The target is F-box only protein 8 from Digenea, possibly a single domain of it.

Target sequence: MLRPQVLRGLVNLKDFRNYSLPNALRGLFTELPVQSSEPSASAFIHLLVGLFSERFTQCNPDLGITRDEIYLLCFSMIMLSVDLWSPSIKNKMSKREFIRNTRQVATTTSDEFLGNLYDNVYIVGHVVLIDCSGPPFRHSEVKAILVRNQPLSLPAF

Starting binder sequence: MEEEEILEEAKEELKELLAEIEEMFDEDGDEDLRLMIIILRQIVELASEDKPSSSSSSSPTRRLAAAVRLYRRYWDRYRRDREERRR

Modelled complex:
């Protein structure tokens, strides 16, 4: 696992202004993939998502969403991506169900914001790819998908 | 106190949820289940930390309880569909 100070520096250099939340998170995990066989995988995700939540909130203060809400929303989106894209699940969660269930986690968010999260995950796919030691979604493939949603002036991820 | 009760109930439900998932986990390469285990272990660890002494807000405890209910719903959906597939 990268040292926490190095990870903090890497995340704090990212500019997430005008990125959608799922695209920003997806891009970050593409650059810093999770190794699920590592005993430290849980601590790595906690640290990375925590650092991301602070930085994303700093970059997007006008959203009015707290860091703690973003933190829990990140995990909710990862769970949603499993629900929507796992071949083991036949009865997918609807957008209405997602909004209703997620409202209590992120009480300051609008239905439109939550609906956009759902739509992004539904259309684009998994938010986190784990165990990228084989032929996974490659960084360039994920980045190509994310670039279509970038604002014009954002730096390269 | 009611907030303390909510927190303790959320912690217990989270531990039960993790135990259920770990019981079903096998080494057959179920990447979705592995991801769920990683996430839930982290949330259990977070819920087990001493809360900073902040008397100005009760929303963190209620937010955690809501998140736990949401994660239980995702797990129940996964488990139900997996059991049906194995039938």
């Amino acid at each position: 696992m990268l040292r926490p100070q190095v990870l903090r520096g890497l995340v704090n250099l990212k500019d997430f202004r005008n990125y959608s939340l799922p695209n920003a998170l997806r891009g970050l995990f593409t650059e810093l993939p999770v190794q699920s066989s590592e005993p430290s995988a849980s601590a790595f995700i906690h640290l990375l998502v925590g650092l991301f939540s602070e930085r994303f909130t700093q970059c997007n203060p006008d959203l009015g969403i707290t860091r703690d809400e973003i933190y829990l929303l990140c995990f909710s989106m990862i769970m949603l991506s499993v629900d929507l894209w796992s071949p083991s699940i036949k009865n997918k969660m609807s957008k209405r169900e997602f909004i209703r269930n997620t409202r209590q986690v992120a009480t300051t968010t609008s239905d439109e914001f939550l609906g956009n999260l759902y739509d992004n995950v539904y259309i684009v796919g998994h938010v986190v790819l784990i165990d990228c030691s084989g032929p996974p979604f490659r960084h360039s493939e994920v980045k190509a998908i994310l670039v279509r949603n970038q604002p014009l002036s954002l730096p390269a991820f | 106190m009611e907030e303390e009760e909510i927190l303790e109930e959320a912690k217990e439900e989270l531990k039960e949820l993790l135990a259920e998932i770990e019981e079903m986990f096998d080494e057959d390469g179920d990447e979705d289940l592995r991801l769920m285990i990683i996430i839930l272990r982290q949330i259990v660890e977070l819920a087990s930390e001493d809360k900073p002494s902040s008397s100005s807000s009760s929303s963190p405890t209620r937010r955690l309880a809501a998140a736990v209910r949401l994660y239980r719903r995702y797990w129940d959906r996964y488990r139900r569909d997996r059991e049906e597939r194995r039938r």

Every structure here is a prediction, and every outcome is inferred from those structures rather than measured.

Q: The binder's Leu35 packs on the target's Ile78 and Ile130, while its Gln42 hydrogen-bonds to target Ser42 and touches His46. How does L35M/Q42E fare?

A: It ranks below the starting design, which remains the incumbent. No reliable pose emerges, and either mutation could be responsible.

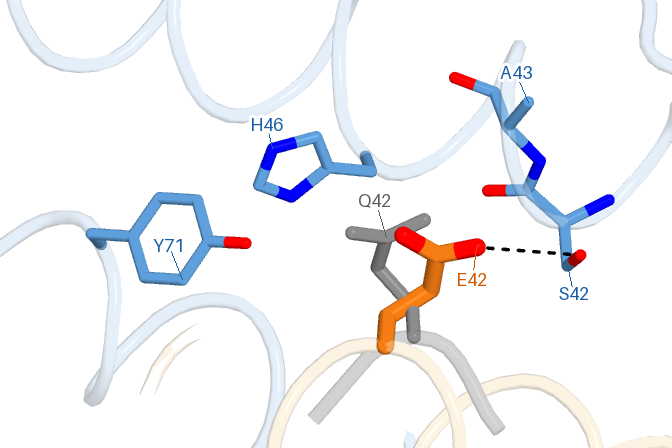
Q42E near target Ser42, Ala43, His46 and Tyr71, with the old side chain gray, the new one orange and target residues blue. Here and below, any dashes link polar atoms that lie close in one sampled model; the text counts only contacts that most of the models share.

Q: Binder Leu70 rests against target Asn101. What does L70I do?

A: The mutant underperforms in silico, and its placement is uncertain. Isoleucine is just as hydrophobic but branches nearer the backbone, which may suit this helical position less well.

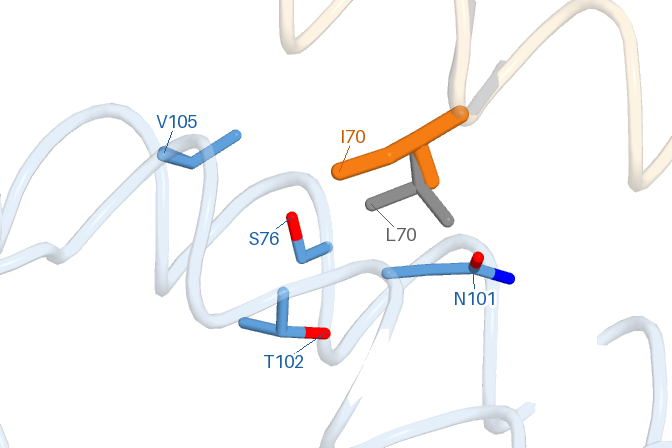
L70I with target Ser76, Asn101, Thr102 and Val105.

Q: Binder Asp32 touches target Val82 and hydrogen-bonds to Ser86, while binder Arg80 only grazes target Asn91. What about D32K/R80Y?

A: This pair ranks worse, with no dependable pose. Lysine cannot accept a hydrogen bond as aspartate does, though the tyrosine may also contribute.

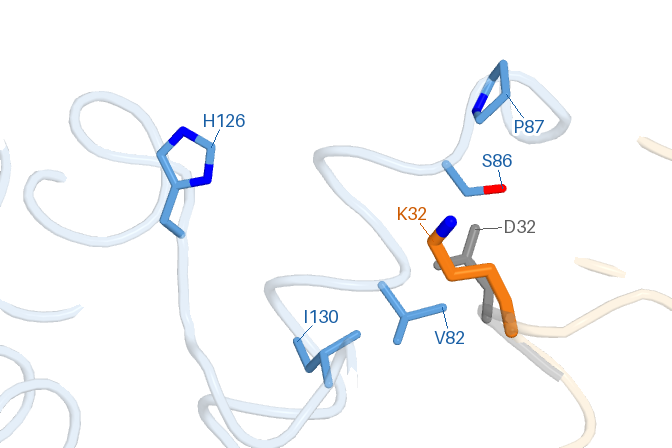
D32K near target Val82, Ser86 and Pro87.

Q: Binder Tyr74 packs on target Met79, Leu80, Asp83 and Met93. Binder Arg77 forms a salt bridge with that aspartate and hydrogen-bonds to the backbone of target Asn91 and Lys92. Where does Y74M/R77M land?

A: It ranks lower, and the model cannot place it confidently. Methionines offer neither an aromatic ring nor hydrogen-bond donors, which this partly polar patch may need.

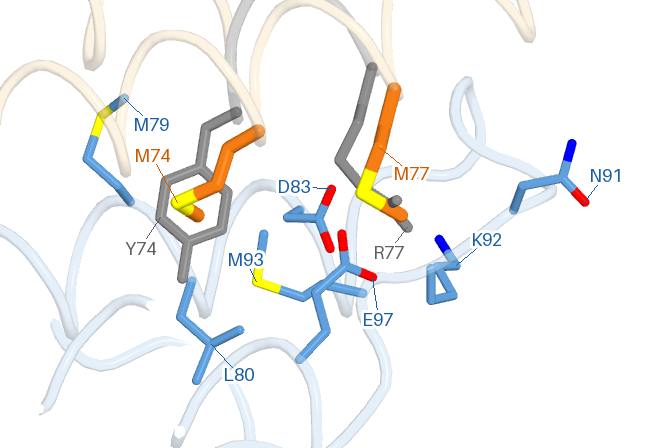
Y74M/R77M with target Met79, Leu80, Asp83, Asn91 and Met93.

Q: Binder Ala67 touches target Leu72, and binder Arg85 brushes the target's loop from Pro87 to Ile89. What comes of A67L/R85Q?

A: The mutant ranks far better and becomes the incumbent, so both mutations carry forward. Leu67 reaches target Phe75 as well as Leu72, while Gln85 skims target Lys90. The pose shifts, and binder Asp28 and Asp30 gain hydrogen bonds to target Ser88 and Ser86, respectively. Fuller hydrophobic packing by leucine is a plausible cause, but neither mutation is tested alone.

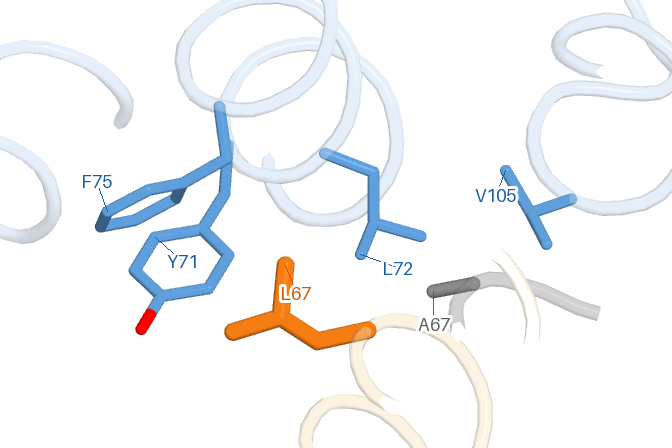
A67L with target Tyr71, Leu72, Phe75 and Val105.

Q: Binder Ile39 now packs on target Ile45 and Phe75, and binder Leu70 on target Ser76 and Val105. How does I39Y/L70H compare?

A: It ranks far below the incumbent and lacks a trustworthy pose. Either ring may be too bulky or too polar for these largely hydrophobic surroundings.

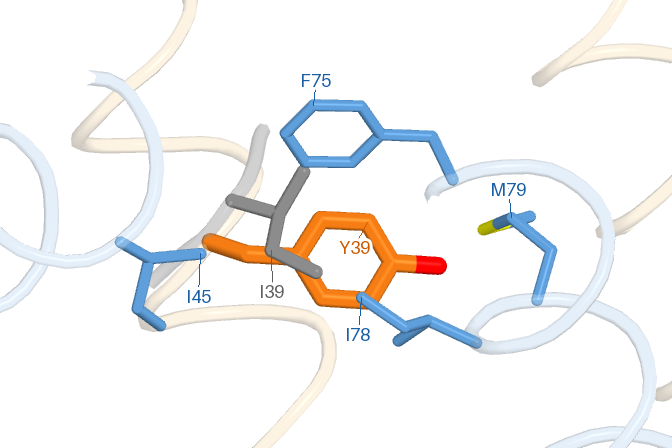
I39Y laid onto the earlier design's pose, with target Ile45, Phe75, Ile78 and Met79.

Q: Binder Leu35 sits against target Ile78, Val128 and Ile130, and binder Ser59 hydrogen-bonds to target Asp68. What happens with L35D/S59G?

A: The ranking drops sharply, and no convincing pose is found. Burying a charge among hydrophobic side chains is probably costly, although glycine could also loosen the helix.

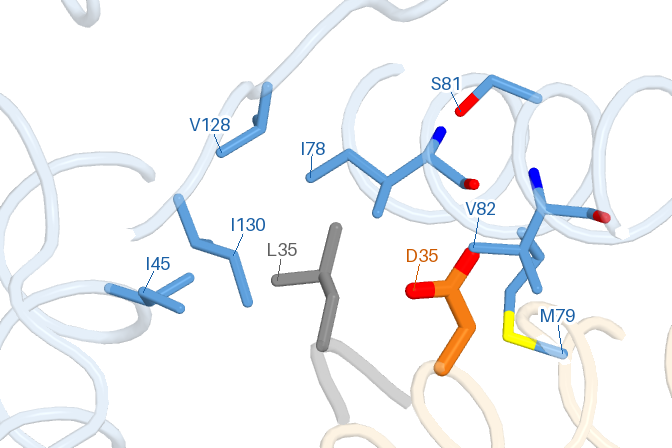
L35D laid onto the earlier design's pose, near target Ile78, Val128 and Ile130.

Q: What does S59A do, given that binder Ser59 hydrogen-bonds to target Asp68?

A: It ranks about level, and the incumbent stays. Ala59 makes no lasting target contact, so the bond appears dispensable. That points toward L35D in the previous mutant without clearing the glycine.

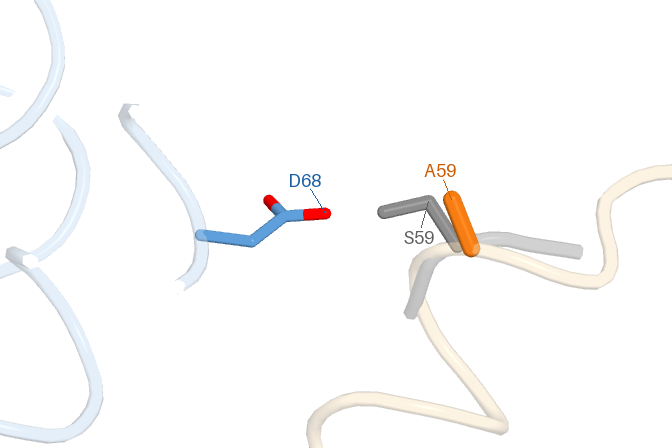
S59A beside target Asp68.

Q: Binder Asp30 hydrogen-bonds to target Ser86 and Ser88 and touches Pro87. How does D30S fare?

A: This single mutation ranks far worse and leaves the pose in doubt. Serine is shorter and uncharged, so it probably cannot hold the target's loop as a carboxylate does.

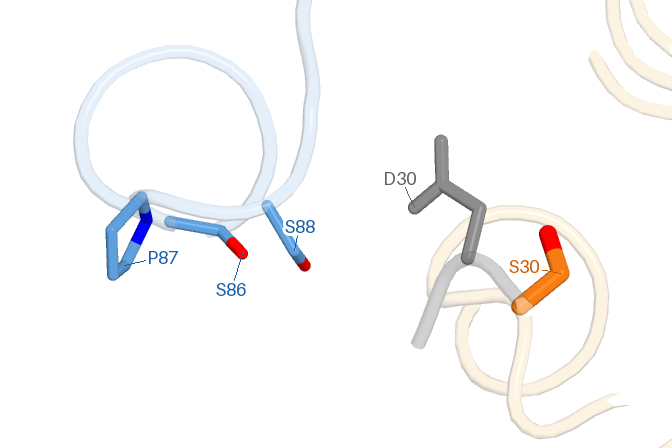
D30S with target Ser86, Pro87 and Ser88.

Q: Binder Leu46 has no consistent target contact, while binder Arg63 forms a salt bridge with target Asp68, packs on Tyr71 and lies near the like-charged Arg67. What about L46F/R63W?

A: The mutant underperforms badly in silico. Phe46 meets target His46, and Trp63 packs on target Tyr71 and Leu72, but the salt bridge is gone, as is binder Asp30's bond to target Ser86. The added aromatic packing apparently fails to offset such losses.

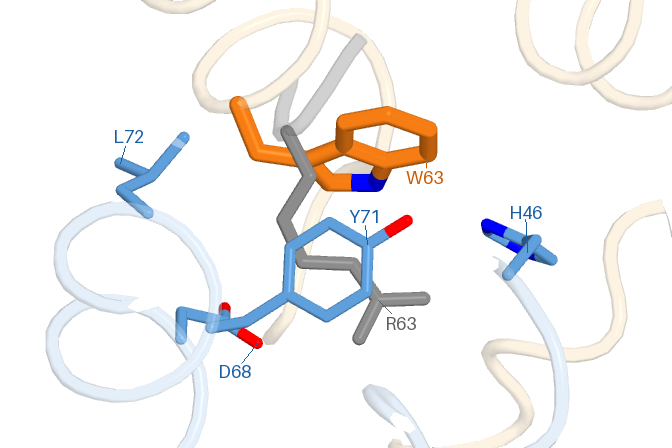
R63W with target His46, Asp68, Tyr71 and Leu72.

Q: Binder Ile39 contacts target Ile45 and Phe75, and binder Leu70 contacts target Ser76 and Val105. Where does I39R/L70D land?

A: It ranks far lower. The binder adopts a different pose, with Arg39 grazing target Val124 and Asp70 grazing target Tyr122 and Ile123. The original hydrophobic surface likely cannot accommodate one or both charges.

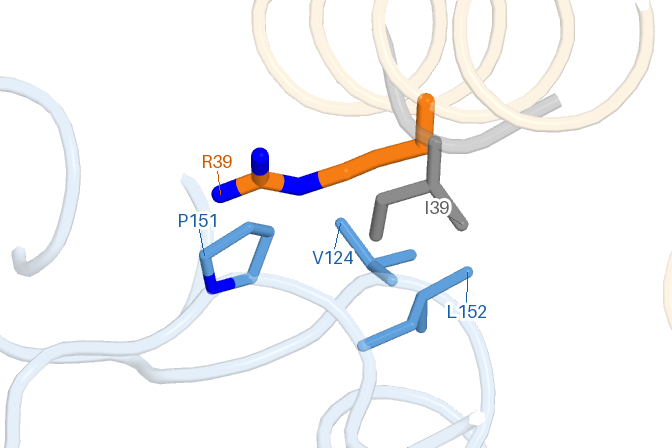
I39R, with the old binder laid onto the new pose, near target Val124, Pro151 and Leu152.

Q: Binder Gln42 hydrogen-bonds to target Ser42 and the Ala43 backbone. Binder Arg77 pairs with target Asp83 and Glu97 and bonds to the Asn91 and Lys92 backbone. What comes of Q42E/R77Q?

A: The result ranks much worse. Glu42 keeps the serine bond but loses the backbone one, while Gln77 merely brushes target Met93. Losing the polar network at binder position 77 is the likelier cause, though glutamate may share the blame.

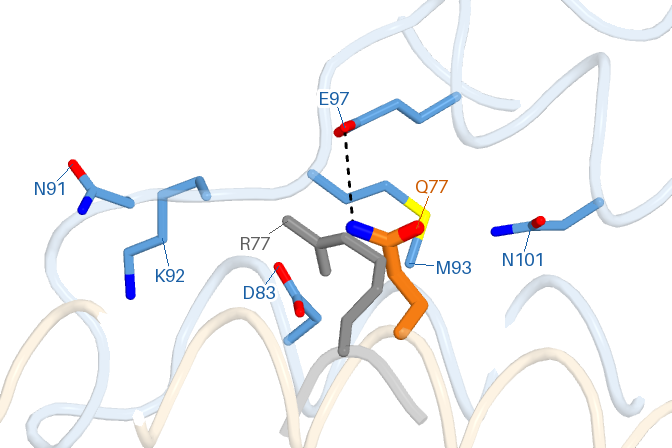
R77Q with target Asp83, Asn91, Lys92, Met93 and Glu97.

Q: Besides hydrogen-bonding, binder Gln42 packs on target Ser42, Ala43 and His46, and binder Tyr71 touches target Met79. What does Q42Y/Y71N do?

A: The ranking hardly moves, and neither mutation is kept. Tyr42 retains the packing without the hydrogen bonds, and Asn71 still touches target Met79. Both positions seem tolerant, unless opposing effects cancel.

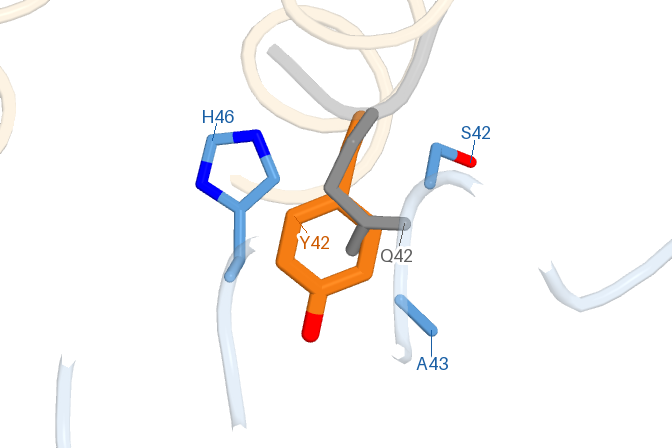
Q42Y with target Ser42, Ala43 and His46.

Q: Binder Arg77 links target Asp83, Glu97 and the backbone of Asn91 and Lys92. How does R77H compare?

A: It outperforms the incumbent by a wide margin in silico and takes its place. His77 gives up the salt bridges but hydrogen-bonds to target Asp83 and the Asn91 backbone, packing on Lys92 and Met93. The pose shifts, bringing binder Leu18, Glu22 and Phe25 against target Leu146, Lys143 and His139, respectively. A compact ring may preserve the essential bonds while allowing this broader fit, whereas the methionine and glutamine mutants show no such bonds.

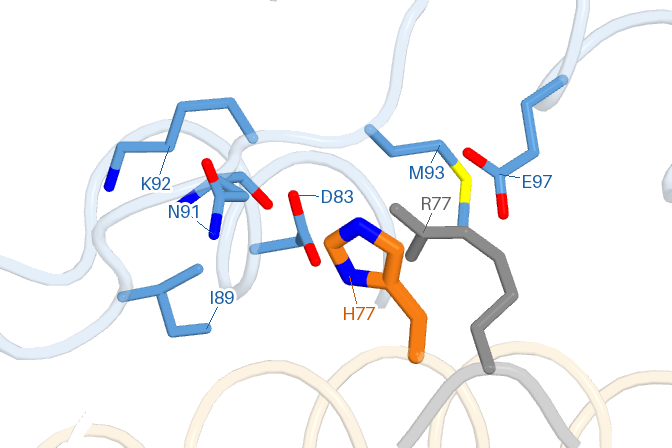
R77H, with the old binder laid onto the new pose, near target Asp83, Asn91, Lys92 and Met93.

Q: Binder Met36 packs on target Met79 and Val82, and binder Glu84 hydrogen-bonds to target Asn91. What happens with M36E/E84K?

A: The mutant ranks far worse. Both new side chains barely reach those partners, and the pose shifts, costing binder Leu18, Glu22 and Phe25 their contacts. Glutamate probably suits the hydrophobic patch poorly, though the lost hydrogen bond may matter too.

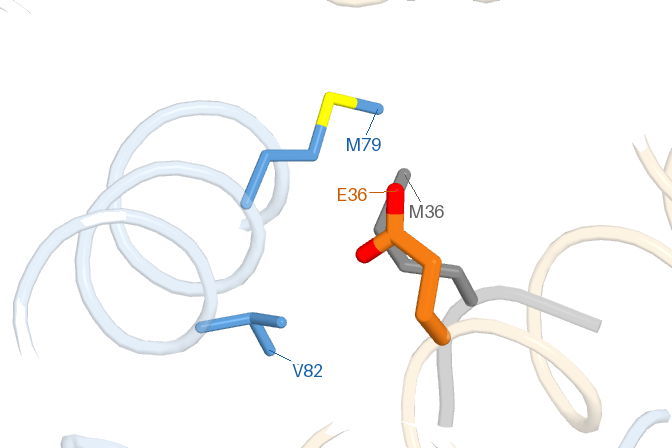
M36E beside target Met79 and Val82.

Q: Binder Arg34 packs on target Ile130 and Phe137 and hydrogen-bonds to the Pro135 backbone, while binder Leu40 touches target Leu146. How does R34L/L40A fare?

A: It ranks lower, and the incumbent holds. Leu34 touches target Ser36 instead, Ala40 makes no steady contact, and binder Phe25 leaves target His139 and Val142. Either shortened side chain could loosen the fit against this part of the target.

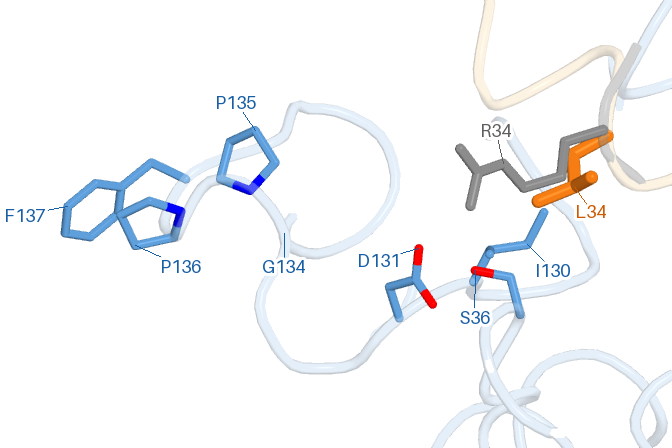
R34L with target Ser36, Ile130, Pro135 and Phe137.

The best design overall carries A67L/R77H/R85Q. It ranks far above the start, and its interface is predicted with confidence.

Final binder sequence: MEEEEILEEAKEELKELLAEIEEMFDEDGDEDLRLMIIILRQIVELASEDKPSSSSSSSPTRRLAALVRLYRRYWDHYRRDREEQRR

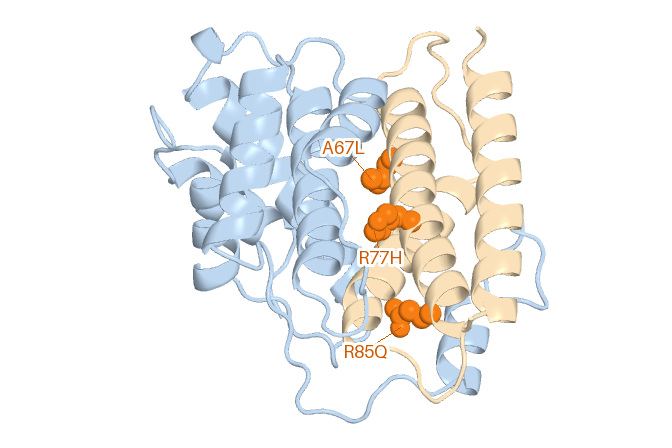
The final complex, with the target pale blue, the binder pale orange and side chains that differ from the start as orange spheres.

The predictions favor a hydrophobic center, with binder Leu35, Met36, Ile39, Leu67 and Leu70 covering target Leu72, Phe75, Ile78, Met79, Val82, Val105 and Ile130. Mutants that put charges at 35, 36, 39 or 70, or polar rings at 39 and 70, rank far lower, and even isoleucine at 70 ranks below leucine.

Around that center, they favor well-fitted polar groups: binder Asp30 against target Ser86 and Ser88, and a compact hydrogen-bonding ring, His77, against target Asp83 and Asn91. Serine at 30 is best avoided. Paired mutations give weaker support for keeping the binder's Tyr74 ring, Arg63's salt bridge to target Asp68, and the reach of Arg34 and Leu40 toward target Phe137 and Leu146. Binder position 59 tolerates alanine, and positions 42 and 71 appear to allow some variation.